# Mutations at the interface of a minibinder and a nucleoside-triphosphatase

Target, a nucleoside-triphosphatase from Oxalobacter aliiformigenes: MIIAITGSRGKGKSFTLEKIAKSLRSKTTSLGGVISRSIVRGENHHGYELLCVGSGRSLPLATPCQNTGTSSSGSTIRFGAYRFFTESLQLGNRTISEDLGKNCLFIDEVGRWEMEGGGWSRNLDAIRNRKLPTLIGIRRGLVQLVSYKWKLDISSIFDLDTMSFQYVANEILKKLDETPTTKN

Starting minibinder, 71 residues: MVEQIIDVGEAFKDDGETPELAEAFEEVARETGSLARLLELFEEMQKLLRQYEDAGDYGELARPFLELARQ

A model of the two together, with the target as the first chain:
Amino acid sequence: MIIAITGSRGKGKSFTLEKIAKSLRSKTTSLGGVISRSIVRGENHHGYELLCVGSGRSLPLATPCQNTGTSSSGSTIRFGAYRFFTESLQLGNRTISEDLGKNCLFIDEVGRWEMEGGGWSRNLDAIRNRKLPTLIGIRRGLVQLVSYKWKLDISSIFDLDTMSFQYVANEILKKLDETPTTKN
Amino acid sequence: MVEQIIDVGEAFKDDGETPELAEAFEEVARETGSLARLLELFEEMQKLLRQYEDAGDYGELARPFLELARQ
């Protein structure tokens, strides 16, 4: 079962996913995968942090390109307005791969970079035949192309541009409670 | 299909982008009847965008993309 969460930048996709994860953790559900947590300082967005959902481990994931001159360590690769730490990309992809057996898997975010083979793209084929729940954060406008490209059977699409995060979180949690989490 | 083409065109918007890129994608894609073709056009536009990523004037991309589509 694959559930997509989409919406415009700043609509709270990662926040909603973290809220769902926190609720599932209180129910002893085994969790896996990654969330790209926004870093905000004051009124400005300052990049992303990788959150490994199962372990709770976090690392810097991306920094705005104008800030890369102040970093003295680690290799990066540019996409769009951000530079991504290769160590964190490697950890995130390994985490997703190792967590394919977890009761609920998180993959956040899939966007333009994945469409050209970057980011989390190498793990997207592996979730196609996964029977247990997968929550995938997808950039607005790309849900149908992502579904088509990786042959994903997306059972539900939740759009934070038209739905409140409280409604989306509650409906997903309700849907997860109605769906068997184990296979006989 | 028309709403999906518009939504996909919006995925190319960023700070400093012009509406010409979204309009060019919509024009190229308007005869598309399948997700396979829409995906191909999206990927071709991404390749062009990468060539001009540091140039800063995405308006120059619209003409070559439209010319490609007419073939």
């Amino acid at each position: 079962m694959i559930i997509a969460i989409t919406g415009s930048r700043g609509k709270g996709k990662s926040f909603t996913l973290e809220k769902i994860a926190k609720s599932l953790r209180s129910k002893t559900t085994s969790l896996g995968g990654v969330i790209s947590r926004s870093i905000v300082r004051g009124e400005n967005h300052h990049g992303y942090e990788l959150l490994c959902v199962g372990s709770g481990r976090s690392l810097p994931l991306a920094t705005p390109c104008q800030n890369t001159g102040t970093s003295s360590s680690g290799s990066t690769i540019r996409f769009g307005a951000y530079r991504f730490f290769t160590e964190s990309l490697q950890l995130g992809n390994r985490t997703i791969s190792e967590d394919l057996g977890k009761n609920c898997l998180f993959i956040d975010e899939v966007g333009r970079w994945e469409m050209e083979g970057g980011g989390w793209s190498r793990n997207l084929d592996a979730i196609r035949n996964r029977k247990l729940p997968t929550l995938i954060g997808i950039r607005r406008g790309l849900v149908q192309l992502v579904s088509y490209k990786w042959k994903l059977d997306i059972s539900s699409i939740f759009d934070l541009d038209t739905m409140s995060f409280q409604y989306v979180a509650n409906e997903i949690l309700k849907k997860l409670d109605e769906t068997p989490t184990t296979k006989n | 299909m028309v709403e999906q083409i518009i939504d996909v065109g919006e995925a190319f918007k960023d700070d400093g982008e012009t509406p010409e890129l979204a309009e060019a994608f919509e024009e190229v894609a308007r005869e598309t009847g399948s997700l396979a073709r829409l995906l191909e056009l999206f990927e071709e536009m991404q390749k062009l965008l990468r060539q001009y990523e540091d140039a800063g004037d995405y308006g120059e991309l619209a003409r070559p993309f439209l010319e490609l589509a007419r073939q």

The target site combined a hydrophobic patch (M115, L142, L145, Y148) with a charged border (R78, R112, E116, R139, R140, K149). The binder faced it with helices 1 and 3. All structures and outcomes here were computed rather than measured, and experiments might disagree. Each trial mutated the best design so far, called the incumbent.

## Helices 1 and 3 across the site

In trial 1, the F12Y+R50Y variant was predicted to engage the target far less strongly than the incumbent. Binder F12 had rested against target R112, and binder R50 had formed a salt bridge with target E116. The variant could not be placed reliably, so the added hydroxyl at 12 and the lost charge at 50 were both possible causes.

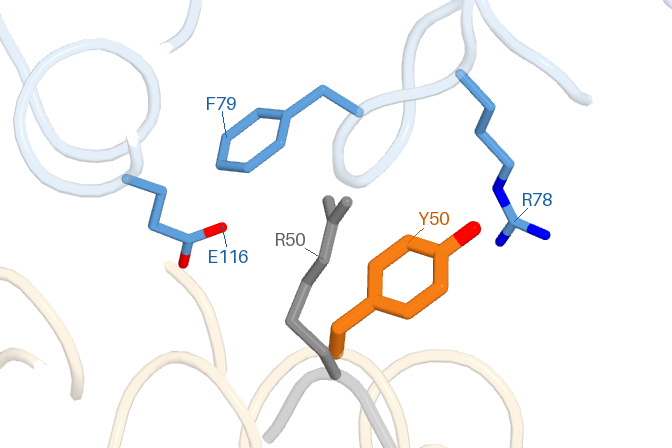
Binder R50Y near target R78, F79 and E116, with the old side chain gray, the new one orange and target residues blue. The close-ups each come from a single predicted structure, whose polar contacts are dashed; the text follows the consensus of the predictions, so the two can differ.

In trial 2, V8I+Q46E presumably made the binder far inferior to the incumbent. Binder V8 had touched target L145, while binder Q46 hydrogen-bonded to the backbone and side chain of target R112. No dependable complex emerged. Glutamate lacks glutamine's amide donor and may have broken the backbone bond, although the bulkier isoleucine could also have contributed.

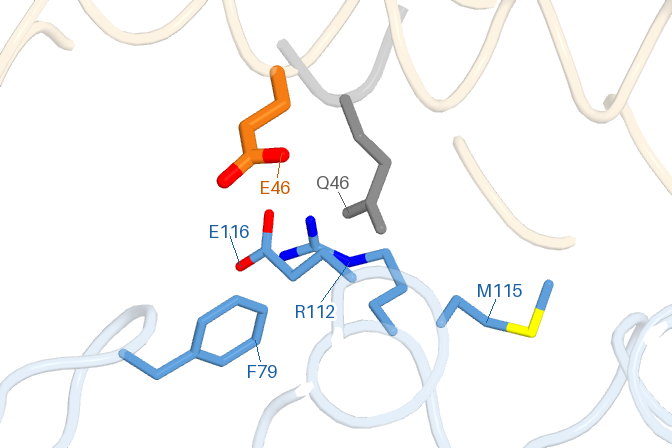
Binder Q46E, overlaid on the earlier design's pose, near target F79, R112, M115 and E116.

Trial 3 compared R50V alone with the incumbent, and its predicted binding was judged far worse. The variant's placement was uncertain, but a short, neutral valine cannot form a salt bridge with target E116, which suggested that this pairing mattered.

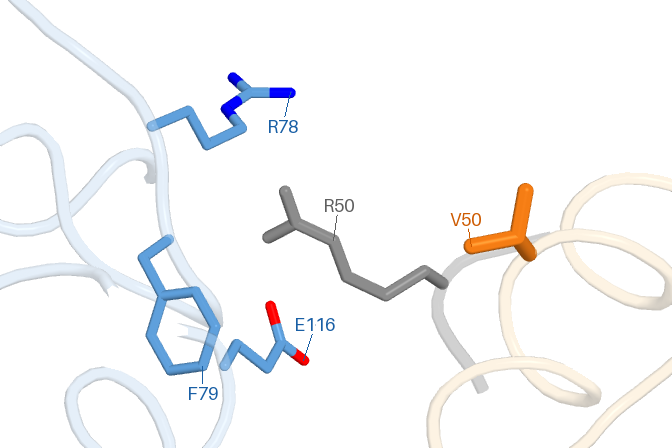
Binder R50V near target R78, F79 and E116.

The binder with A11V+Q46E, in trial 4, was expected to bind less avidly than the incumbent. Binder A11 had lain against target L142, with its backbone hydrogen-bonded to target R112 and R139. Without a reliable structure, the effect of enlarging it could not be separated from that of losing the amide at binder position 46.

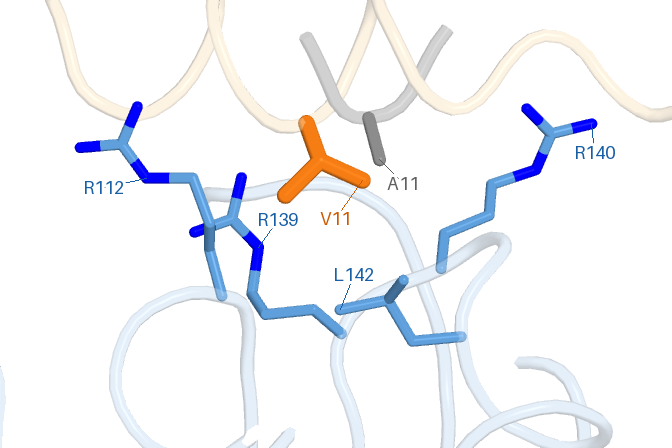
Binder A11V near target R112, R139, R140 and L142.

The computed outcome for L35F+R50Q in trial 5 was a large loss against the incumbent. Binder L35 had contacted target Y148, and the new contacts could not be established. The aromatic ring may have fitted poorly, but removal of the charge facing target E116 was also a plausible cause.

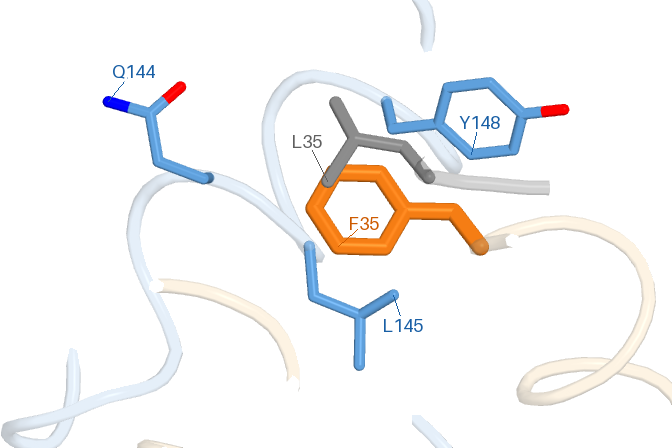
Binder L35F near target Q144, L145 and Y148.

## The flanks of the interface

In trial 6, the modelled affinity of E10Q+E17I improved over the incumbent, and both mutations were carried forward. Neither binder glutamate had made steady contact with the target. Binder Q10 still made none, while I17, in a loop, grazed target R112. The backbone bond from binder A11 to target R139 disappeared. These contacts did not explain the gain, and neither mutation was tested alone.

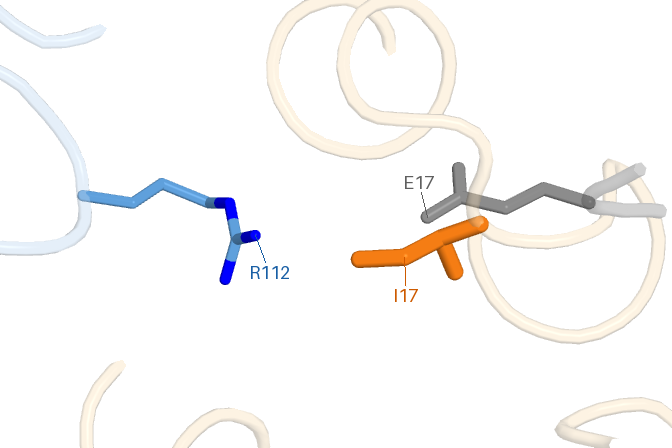
Binder E17I near target R112.

In trial 7, the D7E+F12Y variant was predicted to engage the target much more weakly than the incumbent. Binder D7 had formed a salt bridge with target R140, and binder F12 had lain against target R112. No trustworthy arrangement was found, leaving it unclear whether the longer acid or the added hydroxyl was responsible.

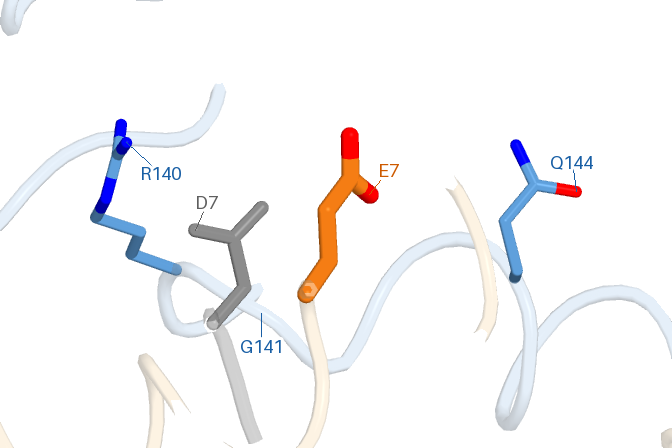
Binder D7E near target R140, G141 and Q144.

In trial 8, L35I+R50Q presumably left the binder inferior to the incumbent. Binder I35 kept the contact with target Y148 and also reached Q144 and L145, but binder Q50 only brushed target E116. The lost salt bridge probably outweighed any benefit of the wider packing.

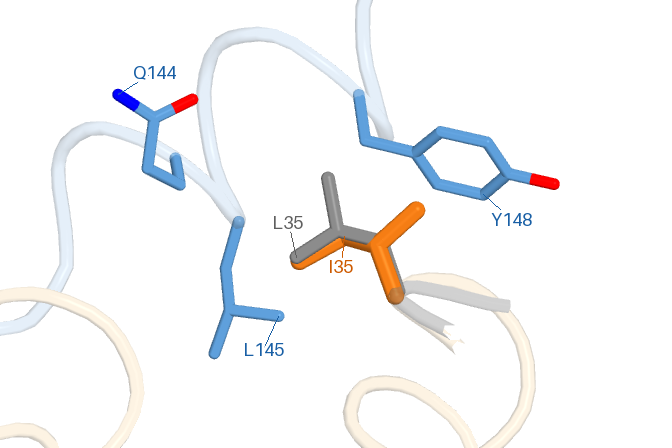
Binder L35I near target Q144, L145 and Y148.

Trial 9 set D7E+E44L against the incumbent. Its predicted binding was judged better, and both mutations were kept. Binder position 7 exchanged its salt bridge with target R140 for contact with target G141, while position 44 had no steady contact before or after. Binder Q46 gained a hydrogen bond to target E116, which may have helped. Neither mutation could be credited alone, but the result pointed to F12Y as the likelier problem in trial 7.

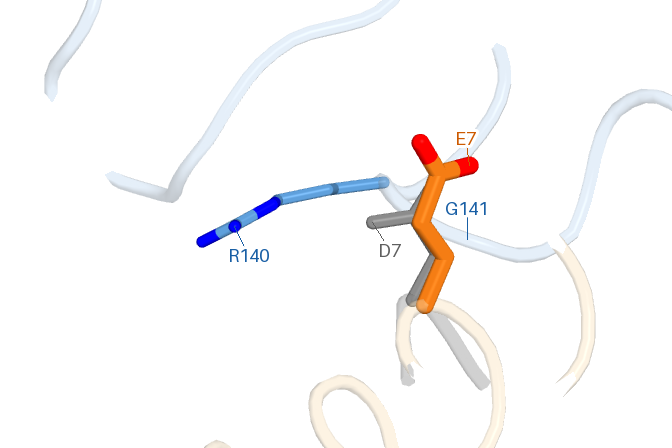
Binder D7E near target R140 and G141.

## The middle of helix 3

The binder with F42I+Q46Y, in trial 10, was expected to bind far less avidly than the incumbent. Binder F42 had nestled among target R112, M115, L142 and L145, one turn from the hydrogen bonds of binder Q46. The variant had no well-defined position. Isoleucine may have underfilled the hydrophobic patch, and tyrosine may have been too large to replace the amide.

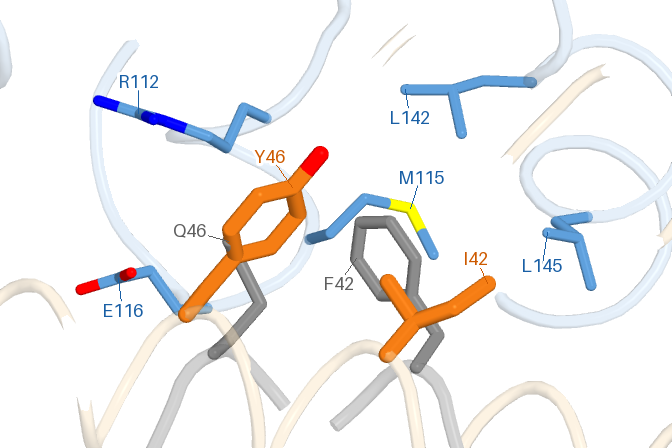
Binder F42I+Q46Y near target R112, M115, E116, L142 and L145.

For Q46E alone, in trial 11, the computed outcome was a large loss against the incumbent. Binder Q46 had bonded to target R112 and E116, and the variant gave no reliable complex. Glutamate has nearly the same shape, so chemistry was the likely cause: it cannot donate a hydrogen bond to a backbone carbonyl, and it would put negative charge beside target E116.

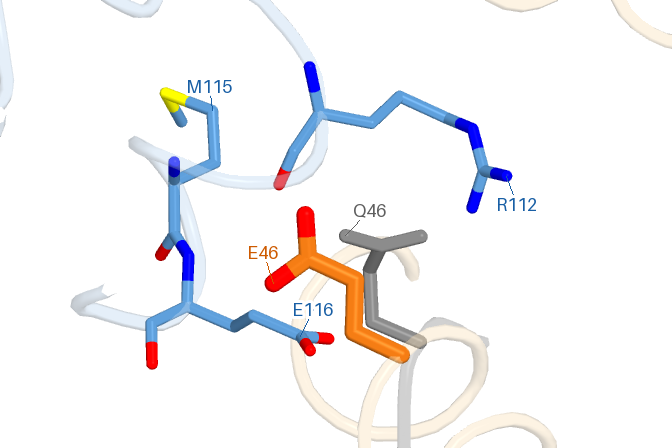
Binder Q46E, overlaid on the earlier design's pose, near target R112, M115 and E116.

In trial 12, the modelled affinity of Q46E+L49I declined sharply relative to the incumbent. Binder L49 had made only marginal contact with target R112, and the variant's placement was unresolved. Q46E was probably enough to account for the loss, and the change at 49 did not rescue it.

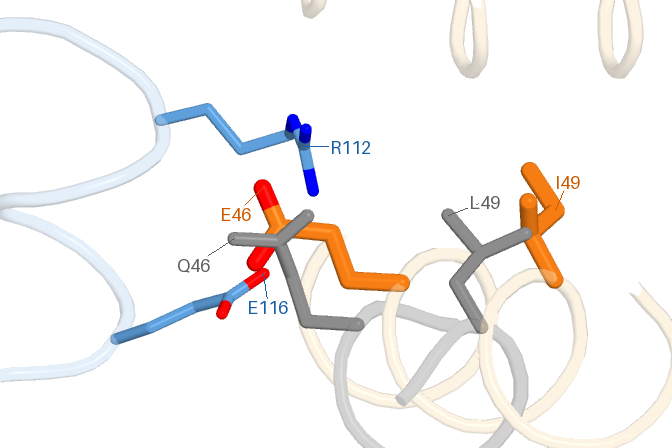
Binder Q46E+L49I near target R112 and E116.

## The target's charged border

In trial 13, the Q10I+F12Y variant was predicted to engage the target less strongly than the incumbent. Binder I10 gained a faint contact with target R140, and binder Y12 lay against target R112 as phenylalanine had. The contacts offered no clear explanation, although repeated losses with F12Y suggested that its hydroxyl was unfavorable.

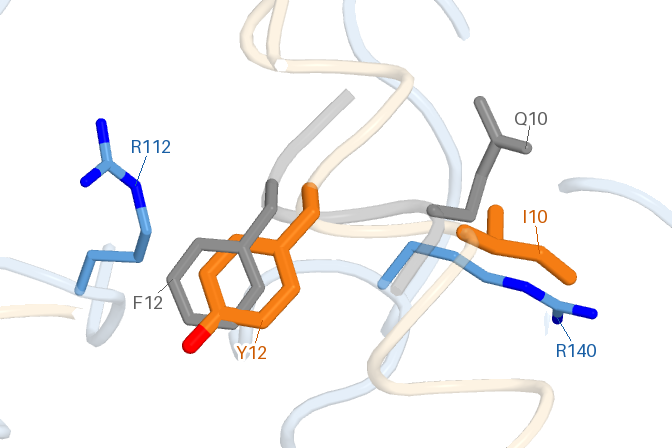
Binder Q10I+F12Y near target R112 and R140.

In trial 14, D15F presumably made the binder far inferior to the incumbent. Binder D15, on helix 1, had formed salt bridges with target R112 and R139. Phenylalanine still touched R112 but lost the charge pairing, implying that nonpolar bulk could not substitute for a carboxylate beside these arginines.

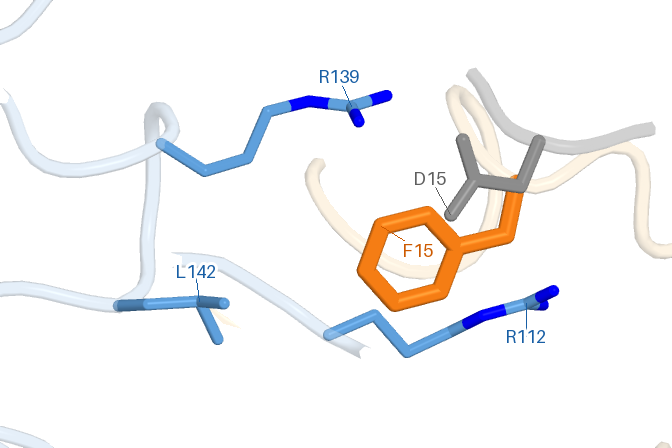
Binder D15F near target R112, R139 and L142.

Trial 15 compared E20A+E53A with the incumbent, and its predicted binding was judged worse. Binder position 20, on helix 2, had no steady target contact in either form. On helix 3, E53A removed a salt bridge with target R78, making it the likelier cause, though it was not isolated.

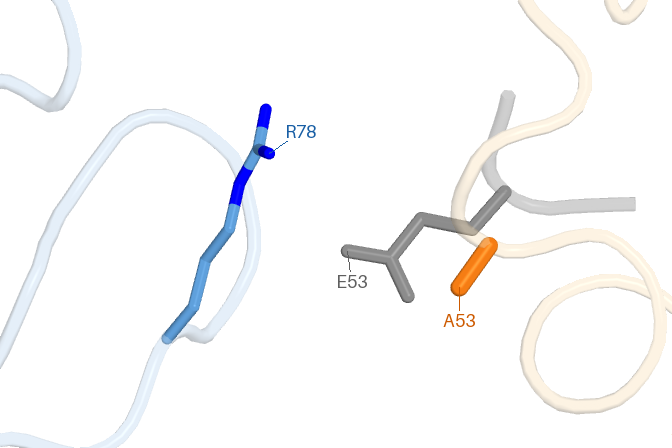
Binder E53A near target R78.

The binder with F12Y+R50V, in trial 16, was expected to bind much less avidly than the incumbent. It could not be positioned with confidence. The mutations altered the ring against target R112 and removed the charged partner of target E116, and the result was consistent with that of R50V alone.

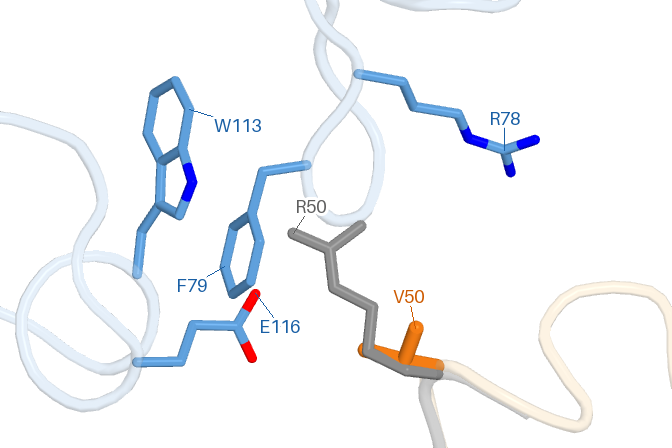
Binder R50V, overlaid on the earlier design's pose, near target R78, F79, W113 and E116.

For A11V alone, in trial 17, the computed outcome was a large gain over the incumbent, and the mutation was kept. In the incumbent, binder A11 had only skimmed target R139, R140 and L142. Valine settled against target R112, G141 and L142 and restored the hydrogen bond from the binder backbone to target R139.

Elsewhere, binder Q4 gained a hydrogen bond to the backbone of target G141, binder D54 regained a salt bridge with target R78, and binder Q46 lost its bond to target E116. Valine's branched side chain probably filled space that alanine had left open. In trial 4, Q46E may have masked this benefit, although the background also differed.

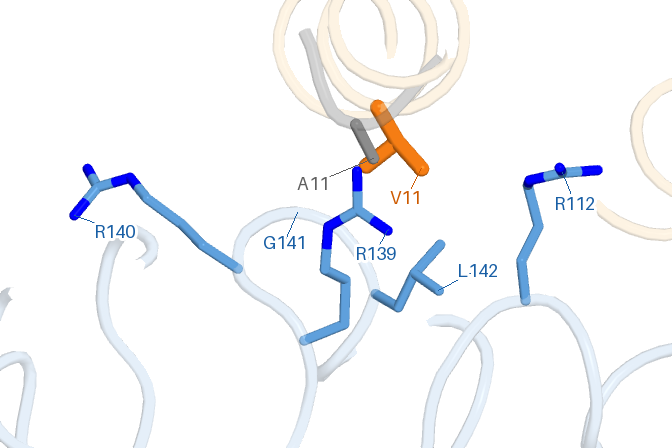
Binder A11V near target R112, R139, R140, G141 and L142.

## The interface as a whole

The best design carried D7E+E10Q+A11V+E17I+E44L. It was predicted to bind far better than the starting design, and its interface was modelled with confidence.

Final sequence: MVEQIIEVGQVFKDDGITPELAEAFEEVARETGSLARLLELFELMQKLLRQYEDAGDYGELARPFLELARQ

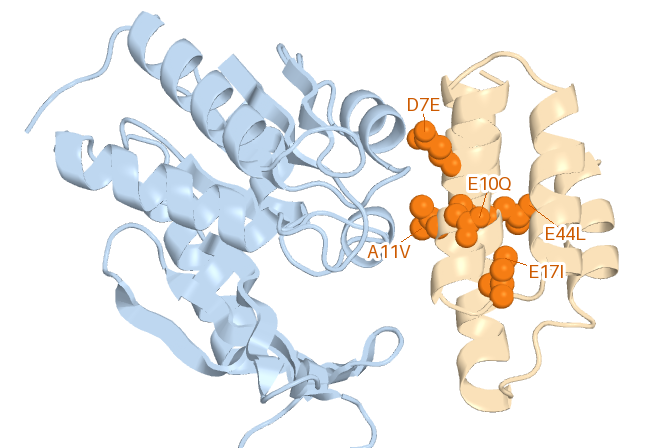
The final complex, with the target pale blue, the binder pale orange and side chains that differ from the start as orange spheres.

The predictions favored a closely fitted hydrophobic center surrounded by specific polar partners. On binder helix 1, this meant valine at 11 against target G141 and L142, phenylalanine at 12 against target R112, and aspartate at 15 paired with target R112 and R139. On helix 3, it meant a neutral amide at 46 for target R112, arginine at 50 for target E116, and probably an acid at 53 for target R78.

Binder V8, L35, A36, L38, L39 and F42 covered the hydrophobic patch, while binder E43 and D54 paired with target K149 and R78, respectively. None of these positions was tested alone. The predictions argued against an acid at binder position 46, an uncharged residue at 50 and phenylalanine at 15. They also disfavored tyrosine at 12, less certainly, because it always accompanied another mutation.